Nanobody variants against a DUF559 domain-containing protein

A tryptophan on a β-strand, with charged loops nearby, was the most distinctive residue of the site studied on this DUF559 domain-containing protein from Micrococcaceae. The binder was a 119-residue nanobody, numbered sequentially along its chain. The structures and all effects on binding came from prediction, so they are plausible estimates rather than measurements.

Target sequence: MAGHRLRLRDGDLVEIDGVLLTSIARTWVDLATMLPMDDLIVSGDAIISEHSRSFAPRKAMVPLAELREFVAKANGIHGVRKARLALESLRVGVDSPPETRLRLMLDDAGLPEFLPDYPVEDILGRPVWTDLGCPQYRTCLEYDGEHHLAPEQQAIDAYRDQRVSEAGWRQVKINRIDMGRGPDWVVSRVAQALRKQGWSC

Starting nanobody: QVQLVESGGGLVQAGGSLRLSCAASGSIPSNSFAGWYRQAPGKQRELVATISGDGVTYYADSVKGRFTISRDNAKNTVYLQMNSLKPEDTAVYYCRHMSRSGGEEYDYWGQGTQVTVSS

Folding the sequences together gives this model.
């Protein structure tokens, strides 16, 4: 394990089970010197996330407002400039790293912004929660990971998809194979959907 | 439990301005989507504007350029600044918060505030 001498300030340390550790906010800024920008953003989205569809619901490890405050006061820490840039790309509500990577991939291609955990309103005004949504062009995305659904869940998902379509939204489902084909493939599929919804580029 | 209380409605002449406020009592997830909806007599309720937890906004075409939605997370309050009001803006305005946390969906509505725009 490589050791580093770090200048520590108030709020840079926490104690857990009798052990002094760098805080999560400080650790994230320190990681900026080691991680590519996209990975830093992925980790930042995970740190600020306030919901989870998986096992246990969780509060954010660090609320976004608190992370912003920490970074604003972090002058002189190595990596802080990169952390400030990454901070502008963080979004609350991401369930998993592939969702962040998908969002960044679309943003890098110049597509309209997609927001995590976006509630599409059905024709009765009830929310249908989507992984990413673009209300400007009524286009939403679902990241469909590798799992097998029971028949009951398949029927629930089909009814959900119908509610989205009836509301005039176009849904694009992106899976792990799509992501593995690379950004040109994924971007082309999403751009096609956006153009069908009136995007003029 | 979350309760939403709207205020700031009233009677105003065409061309005038009003600012609606929606104060939430209780805990609101930081990723909640807040919105304003309106329902005119004899019409279906319609979306006016939304704002994400991160401050990203969306406006219905009928109000774009005239209305501004904003939020103050420290005060748990969402605002709708309504400028250049027209008689067709007359409606009951409802505040809404939508969120999802821990596998649970939350969809809260206020009781509404009347906005009347006279010619």
């Amino acid at each position: 394990m490589a050791g580093h001498r770090l200048r520590l300030r108030d709020g840079d340390l926490v104690e857990i089970d009798g052990v002094l550790l760098t805080s999560i906010a400080r650790t994230w800024v320190d990681l900026a010197t080691m991680l590519p920008m996209d990975d830093l953003i992925v980790s930042g989205d995970a740190i600020i996330s306030e919901h989870s569809r998986s096992f246990a619901p969780r509060k954010a490890m660090v609320p976004l407002a608190e992370l912003r405050e920490f970074v604003a006061k972090a002058n002189g820490i190595h990596g802080v400039r990169k952390a400030r840039l990454a901070l502008e790309s963080l979004r609350v509500g991401v369930d998993s790293p592939p969702e962040t990577r998908l969002r960044l991939m679309l943003d890098d291609a110049g597509l309209p912004e997609f927001l995590p955990d976006y509630p599409v309103e059905d024709i009765l005004g009830r929310p249908v929660w989507t992984d990413l949504g673009c209300p400007q062009y009524r286009t939403c995305l679902e990241y469909d990971g590798e799992h097998h659904l029971a028949p009951e869940q398949q029927a629930i998902d089909a009814y959900r998809d119908q509610r989205v379509s009836e509301a005039g939204w176009r849904q694009v489902k992106i899976n792990r194979i799509d992501m593995g084909r690379g950004p040109d493939w994924v971007v082309s599929r999403v751009a096609q959907a956006l153009r069908k919804q009136g995007w003029s580029c | 439990q979350v309760q939403l209380v709207e205020s700031g409605g009233g009677l105003v002449q065409a061309g005038g301005s009003l600012r609606l406020s929606c104060a939430a009592s209780g805990s609101i997830p930081s990723n909640s989507f807040a919105g304003w909806y309106r329902q005119a007599p004899g019409k279906q309720r319609e979306l006016v504007a939304t704002i994400s937890g991160d401050g990203v906004t969306y406006y219905a075409d009928s109000v774009k350029g005239r209305f501004t939605i904003s939020r103050d997370n420290a005060k748990n309050t969402v605002y709708l600044q309504m400028n250049s009001l027209k008689p067709e803006d007359t409606a009951v305005y409802y505040c809404r918060h939508m969120s999802r946390s821990g596998g649970e969906e939350y969809d809260y509505w206020g009781q509404g505030t009347q906005v009347t725009v006279s010619s």

In the starting model, the target's Trp129 was contacted by Met98, Arg100 and Glu105 of the binder's CDR3. Binder Arg96 and framework Tyr37 engaged target Glu121, while Phe33 of CDR1 lay against target Leu115, Tyr118 and Pro119. Each variant was built on, and compared with, the best design so far, called the current lead.

1. S52D/R100W scored far below the starting design. Binder Ser52, in CDR2, had only grazed target Leu115, whereas Arg100 had formed a salt bridge with target Asp117 and lain against Trp129 and the like-charged Arg53. The variant could not be placed reliably on the target. Losing the salt bridge may have contributed, but this pair did not separate the two edits.

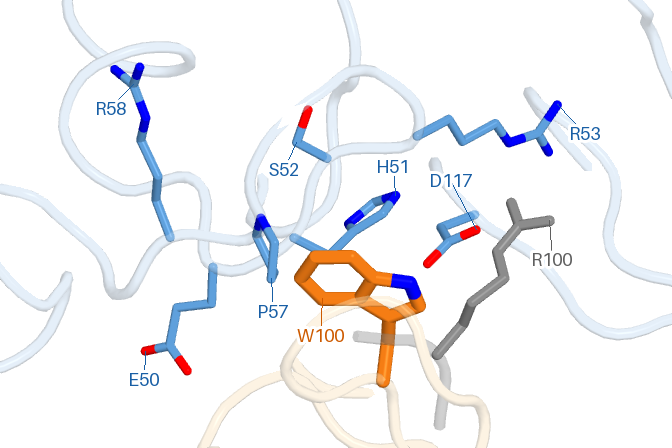
R100W in the variant laid onto the earlier pose, near target Ser52, Arg53 and Asp117, with the old side chain gray, the new one orange and target residues blue. Each close-up shows one of several predicted models, with close polar atoms joined by dashes; some don't hold up in repeat predictions, and the text doesn't count them.

2. S101Y scored far below the current lead. The binder's CDR3 serine had made marginal contact with target Glu50, and with tyrosine there the binding mode became uncertain. A large aromatic ring may not have fitted beside this target loop.

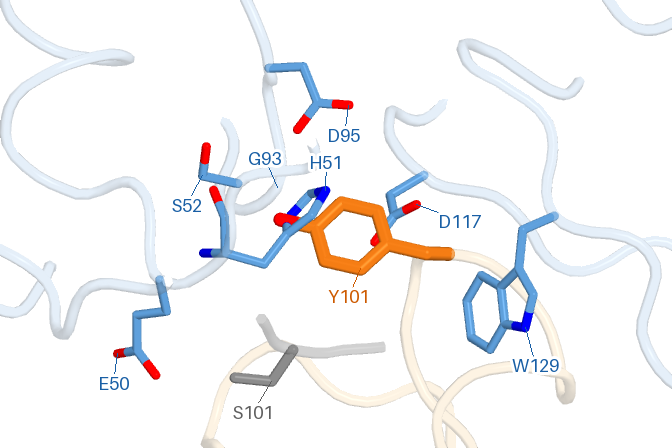
S101Y in the variant laid onto the earlier pose, near target Glu50, Ser52, Asp117 and Trp129.

3. With S52N, the design scored below the current lead. No dependable pose emerged, although the binder's serine had contributed only a faint contact with target Leu115. A larger polar group may have been awkward beside that leucine, but the contacts did not establish a cause.

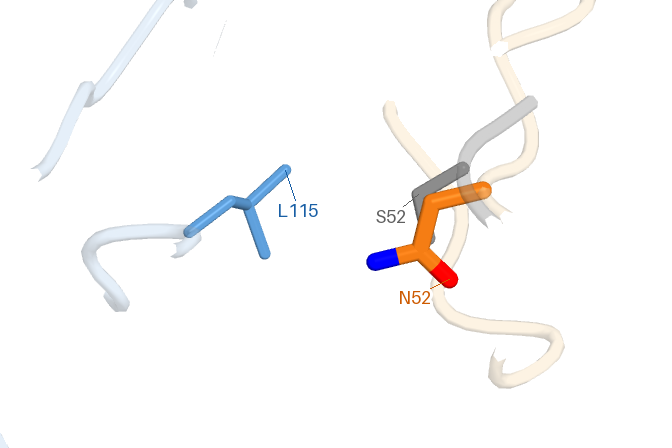
S52N beside target Leu115.

4. N31I scored below the current lead. Binder Asn31, in CDR1, had rested against target Val92, while isoleucine kept no consistent target contact. Binder Arg100 also no longer sat close to the positive charge of target Arg53, but any relief was evidently insufficient. A hydrophobic replacement did not ensure better packing, even with a valine available as a partner.

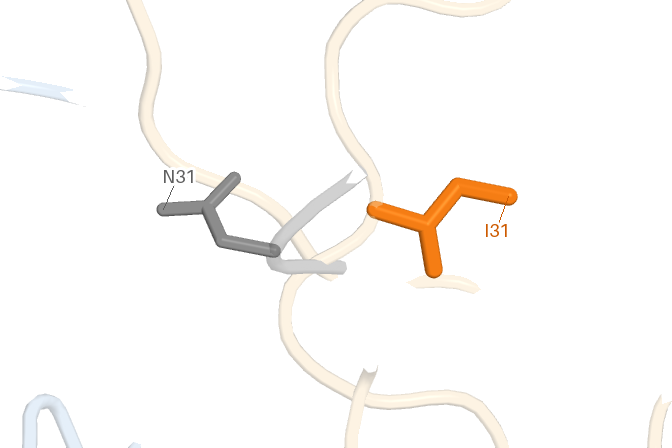
N31I with the old binder laid onto the new pose and no target residue close enough to be drawn.

5. R100W, as a single edit, scored far below the current lead. As in variant 1, the model could not settle on a pose, so this edit was sufficient for a large drop. Tryptophan offered a broad ring but no charge to pair with target Asp117. Arginine's long, flexible, positive side chain apparently suited the site despite neighbouring target Arg53.

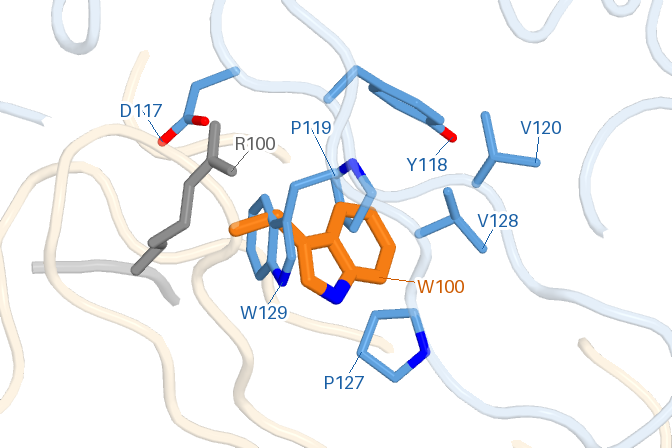
R100W in the variant laid onto the earlier pose, near target Asp117, Pro119, Pro127 and Trp129.

6. D54S scored far above the current lead and replaced it. Binder Asp54, in CDR2, had lain against target Arg91 without forming a salt bridge. Serine kept that contact and added a hydrogen bond to the backbone of target Val92. The smaller, neutral side chain probably fitted this loop more closely, and it avoided the cost of shielding an unpaired carboxylate from water.

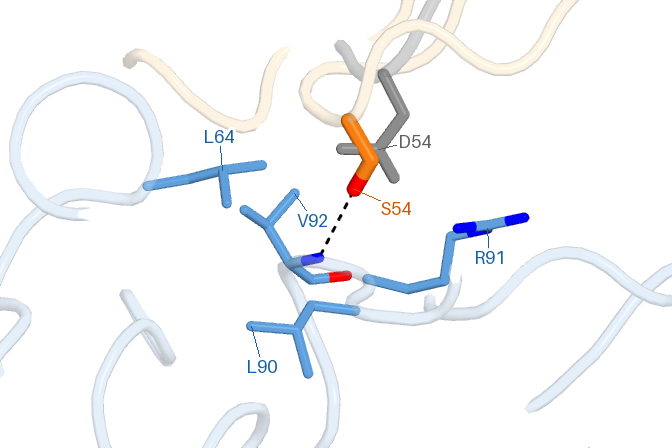
D54S beside target Leu64, Leu90, Arg91 and Val92.

7. P29S/F33V scored about level with the current lead and was not kept. Within CDR1, Ser29 formed a hydrogen bond to target Glu50, where proline had made no lasting contact. Val33 retained target Pro119 but lost phenylalanine's contacts with Leu115 and Tyr118, and binder Arg100 gained packing against target Asp117. The gains and losses may have cancelled, or each may have mattered little.

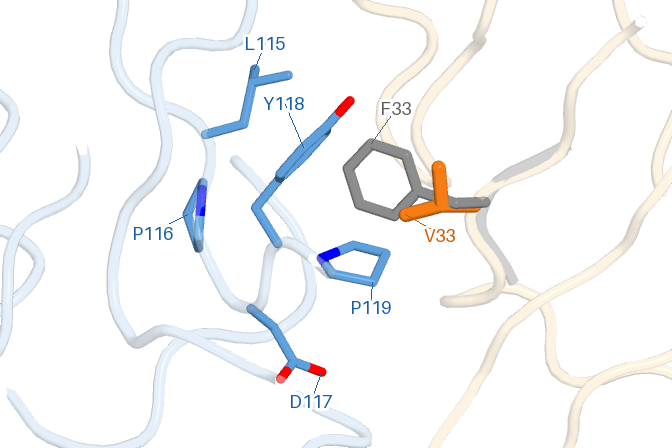
F33V beside target Leu115, Tyr118 and Pro119.

8. The S54N variant scored below the current lead. Like serine, asparagine contacted target Arg91 and hydrogen-bonded to the Val92 backbone, but binder Phe33 lost its contact with target Leu115. The hydrogen bond alone therefore did not account for serine's advantage. Small size probably mattered too, since asparagine is about as large as the original aspartate.

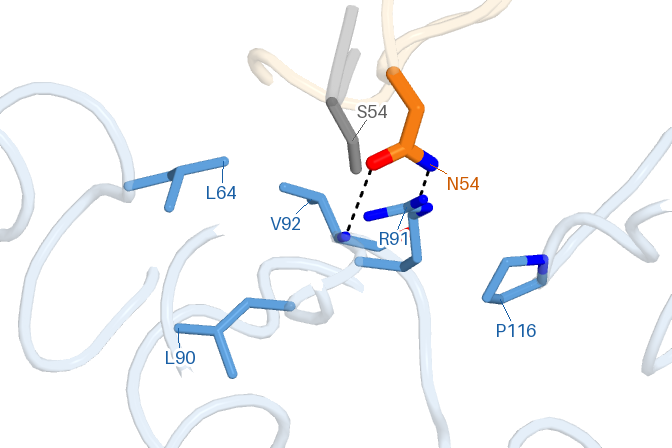
S54N beside target Leu90, Arg91, Val92 and Pro116.

9. G102F left the score essentially unchanged, and the current lead stayed. The CDR3 glycine had only brushed target Ser52 and Pro57, whereas phenylalanine lay against Pro57, Arg58 and Lys59. There was evidently room for a large side chain, but the added contacts brought no predicted benefit.

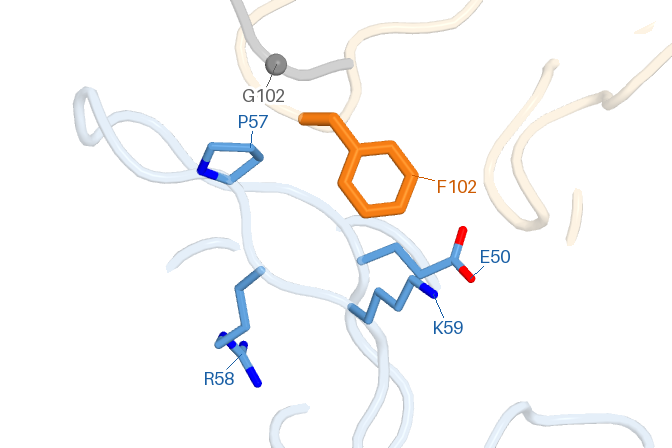
G102F beside target Glu50, Pro57, Arg58 and Lys59.

10. S101A/G102D scored on a par with the current lead and was set aside. Binder Ala101 made the same marginal contact with target Ser52 as the serine had, suggesting that the hydroxyl was dispensable at this stage. Asp102 exchanged glycine's faint contacts for one with target Arg53. Despite their opposite charges, the two formed no salt bridge.

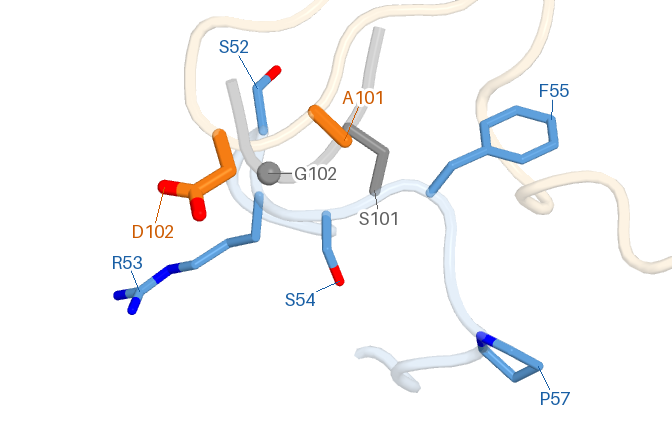
S101A/G102D beside target Ser52, Arg53 and Pro57.

11. P29S/G102L scored above the current lead, and both edits were carried forward with D54S. Binder Leu102 lay against target Arg58 and Lys59, whose long hydrocarbon stems can accommodate a nonpolar neighbour. Ser29 came only into light contact with target Glu50, and the hydrogen bond to that glutamate passed from binder Ser30 to Ser101. Binder Arg100 also regained packing against target Arg53. CDR3 may have been seated better against this loop, although neither edit was tested alone.

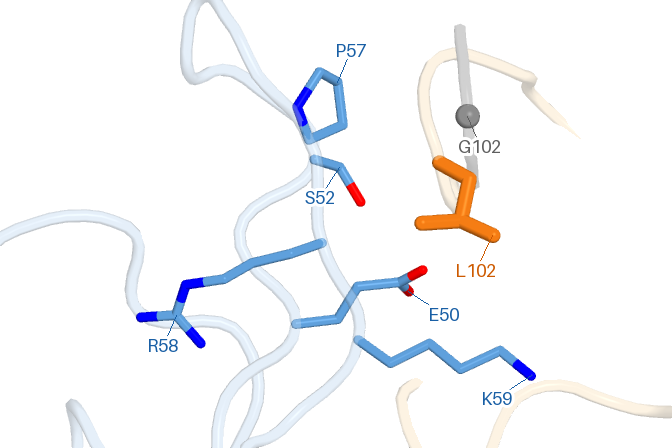
G102L beside target Glu50, Pro57, Arg58 and Lys59.

12. S101T/G103D scored below the current lead. Binder Thr101 lost serine's hydrogen bond to target Glu50 and only grazed Ser52. Asp103 made no stable target contact, where glycine had lightly touched target Ser52. Threonine's branching or the loss of glycine's flexibility could have disturbed the CDR3 tip.

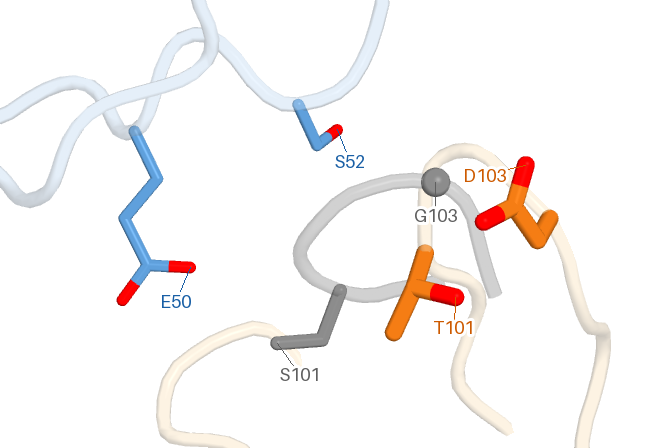
S101T/G103D beside target Glu50 and Ser52.

13. For S99A/L102I the score was about the same, so the current lead was retained. Binder Ala99, like serine, lay at the edge of target Trp129. Ile102 kept leucine's contacts with target Arg58 and Lys59, added packing with Glu50, Ser52 and Pro57, and hydrogen-bonded to Glu50 through its own backbone. Either aliphatic residue seemed acceptable, and a wider footprint again brought no predicted gain.

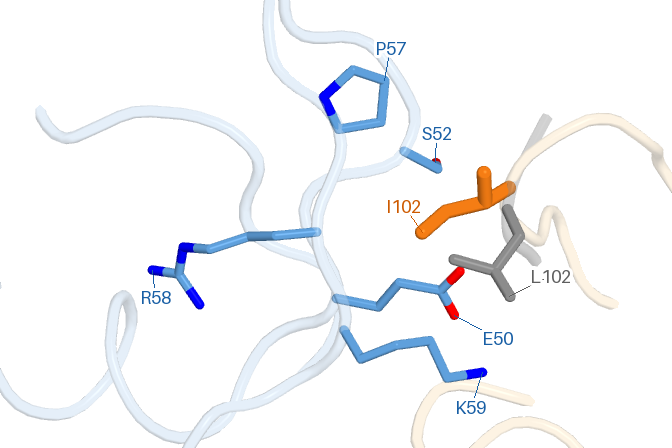
L102I beside target Glu50, Ser52, Pro57, Arg58 and Lys59.

14. L102N/D107V scored far below the current lead. Binder Asn102 lost leucine's contacts with target Arg58 and Lys59, while Val107, also in CDR3, touched target Pro127 as aspartate had. Binder Tyr37 lost both its packing and its hydrogen bond with target Glu121, and binder Ser54 lost its hydrogen bond to the Val92 backbone. New packing by binder Ser54, Met98 and Glu105 did not compensate. These scattered changes suggested a shift of the whole interface, attributable to neither edit individually.

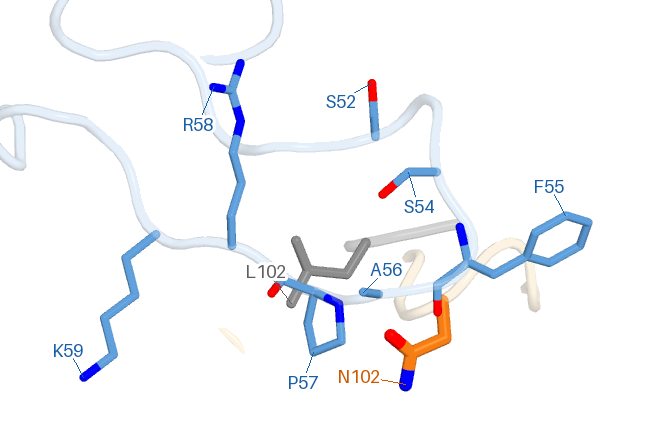
L102N beside target Ser52, Pro57, Arg58 and Lys59.

15. With F33W/G53L, the design scored far below the current lead. Binder Trp33 kept target Tyr118 and Pro119 but traded Leu115 for Trp129. Leu53, in CDR2, pressed against target Val92, which glycine had scarcely reached. Meanwhile, binder Asn31 lost Val92 and binder Leu102 lost target Arg58. The combined bulk may have displaced the neighbouring loops.

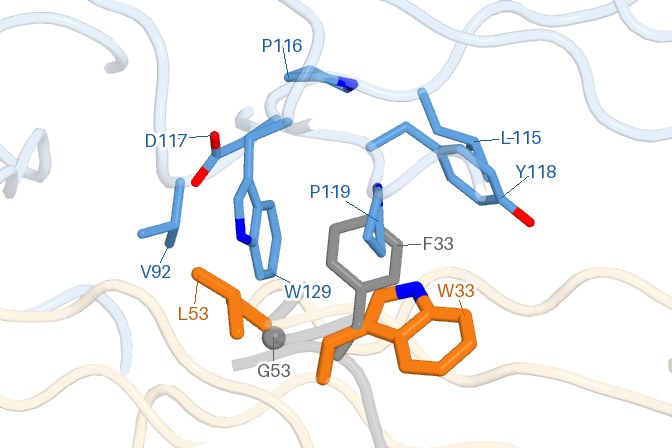
F33W/G53L beside target Val92, Leu115, Tyr118, Pro119 and Trp129.

16. R100P scored far below the current lead. Proline stayed against target Trp129 and made a backbone hydrogen bond to target Ser52, but the Asp117 salt bridge and the Arg53 packing disappeared. Binder Ser30 and Asn31 gained hydrogen bonds to target Glu50 as Ser101 lost its own. Binder Leu102 moved from target Arg58 to Ser52, and Tyr37 lost packing with target Glu121. Together with R100W, this pointed to the salt bridge as important, though proline's rigidity may have added to the loss.

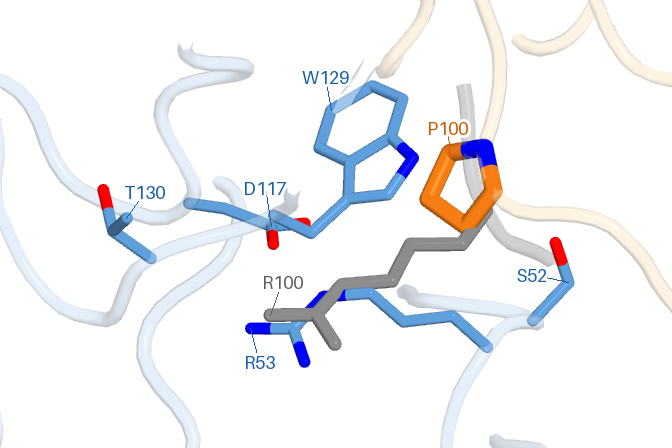
R100P beside target Ser52, Arg53, Asp117 and Trp129.

17. The S54P variant scored far below the current lead. Serine had touched target Arg91 and hydrogen-bonded to the Val92 backbone, whereas the proline variant could not be positioned with confidence. Proline has no hydrogen-bond donor and constrains the backbone, and either property could have upset the fit of CDR2.

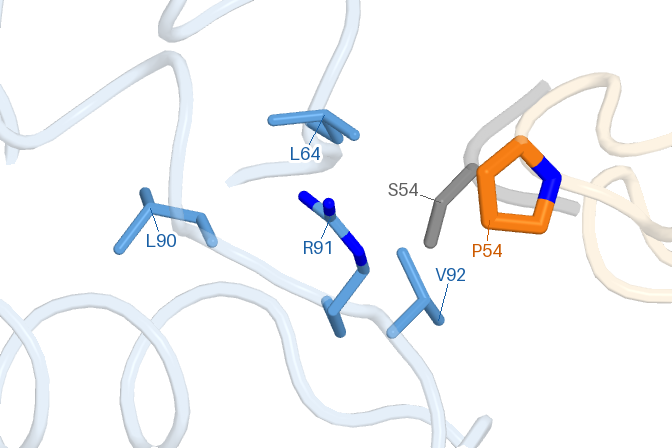
S54P beside target Leu64, Leu90, Arg91 and Val92.

18. G103S scored far below the current lead. Serine made no persistent target contact, where glycine had skimmed target Ser52, and binder Ser101 lost its hydrogen bond to target Glu50. That bond had also vanished in variant 12, the other replacement of Gly103. Glycine may have allowed a backbone conformation that held the CDR3 tip in place.

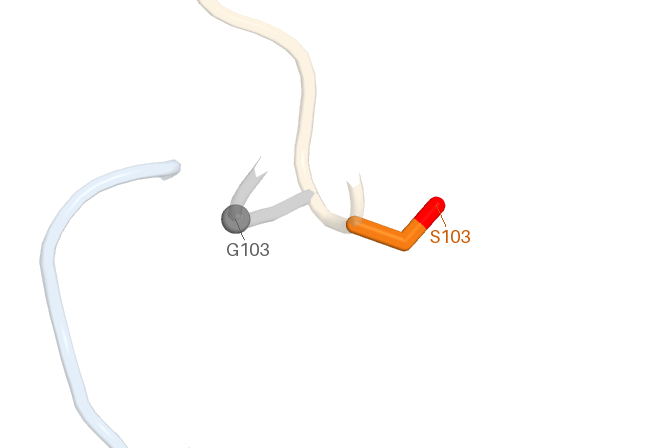
G103S with the old binder laid onto the new pose and no target residue close enough to be drawn.

The best design overall was variant 11, carrying P29S/D54S/G102L. It scored far above the starting design, and its interface was predicted with confidence.

Final nanobody: QVQLVESGGGLVQAGGSLRLSCAASGSISSNSFAGWYRQAPGKQRELVATISGSGVTYYADSVKGRFTISRDNAKNTVYLQMNSLKPEDTAVYYCRHMSRSLGEEYDYWGQGTQVTVSS

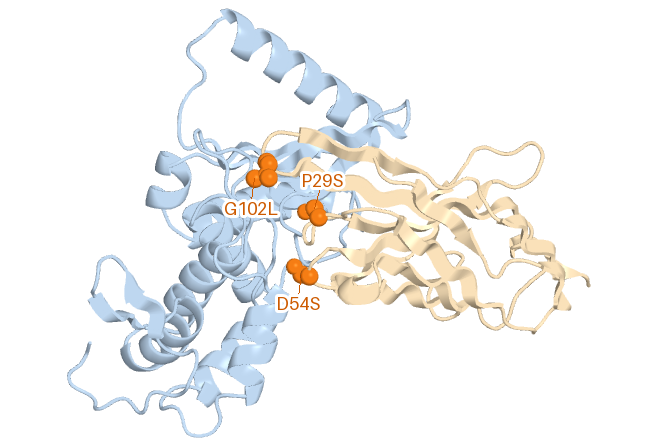
The final complex, with the target pale blue, the binder pale orange and the side chains that differ from the start shown as orange spheres.

The predictions favored a binder with arginine at position 100, reaching target Asp117 and lying against Trp129, and a small hydrogen-bonding serine at position 54, beside target Arg91 and Val92. At the target loop from Glu50 to Lys59, they favored a small residue at binder position 101, leucine or isoleucine at 102, and glycine at 103. The aliphatic residue's advantage was seen only in designs that also carried Ser29. Binder Asn31 and Ser52 were also preferred to the replacements tried.

The rest of the modelled interface rested on binder Tyr37 and Arg96 at target Glu121, Met98 and Glu105 at Trp129, Phe33 and Val56 at Leu115, and Tyr58 at Pro135 and Gln136. Of these, only Phe33 was varied, with valine tolerated in a paired edit. The predictions disfavored tryptophan or proline at binder position 100, aspartate, asparagine or proline at 54, tyrosine at 101, and replacement of Gly103, as well as the pairs F33W/G53L and L102N/D107V. Additional contacts were not in themselves enough to improve predicted binding, and the favored designs kept the Asp117 salt bridge and the hydrogen bonds to Glu121 and the Val92 backbone.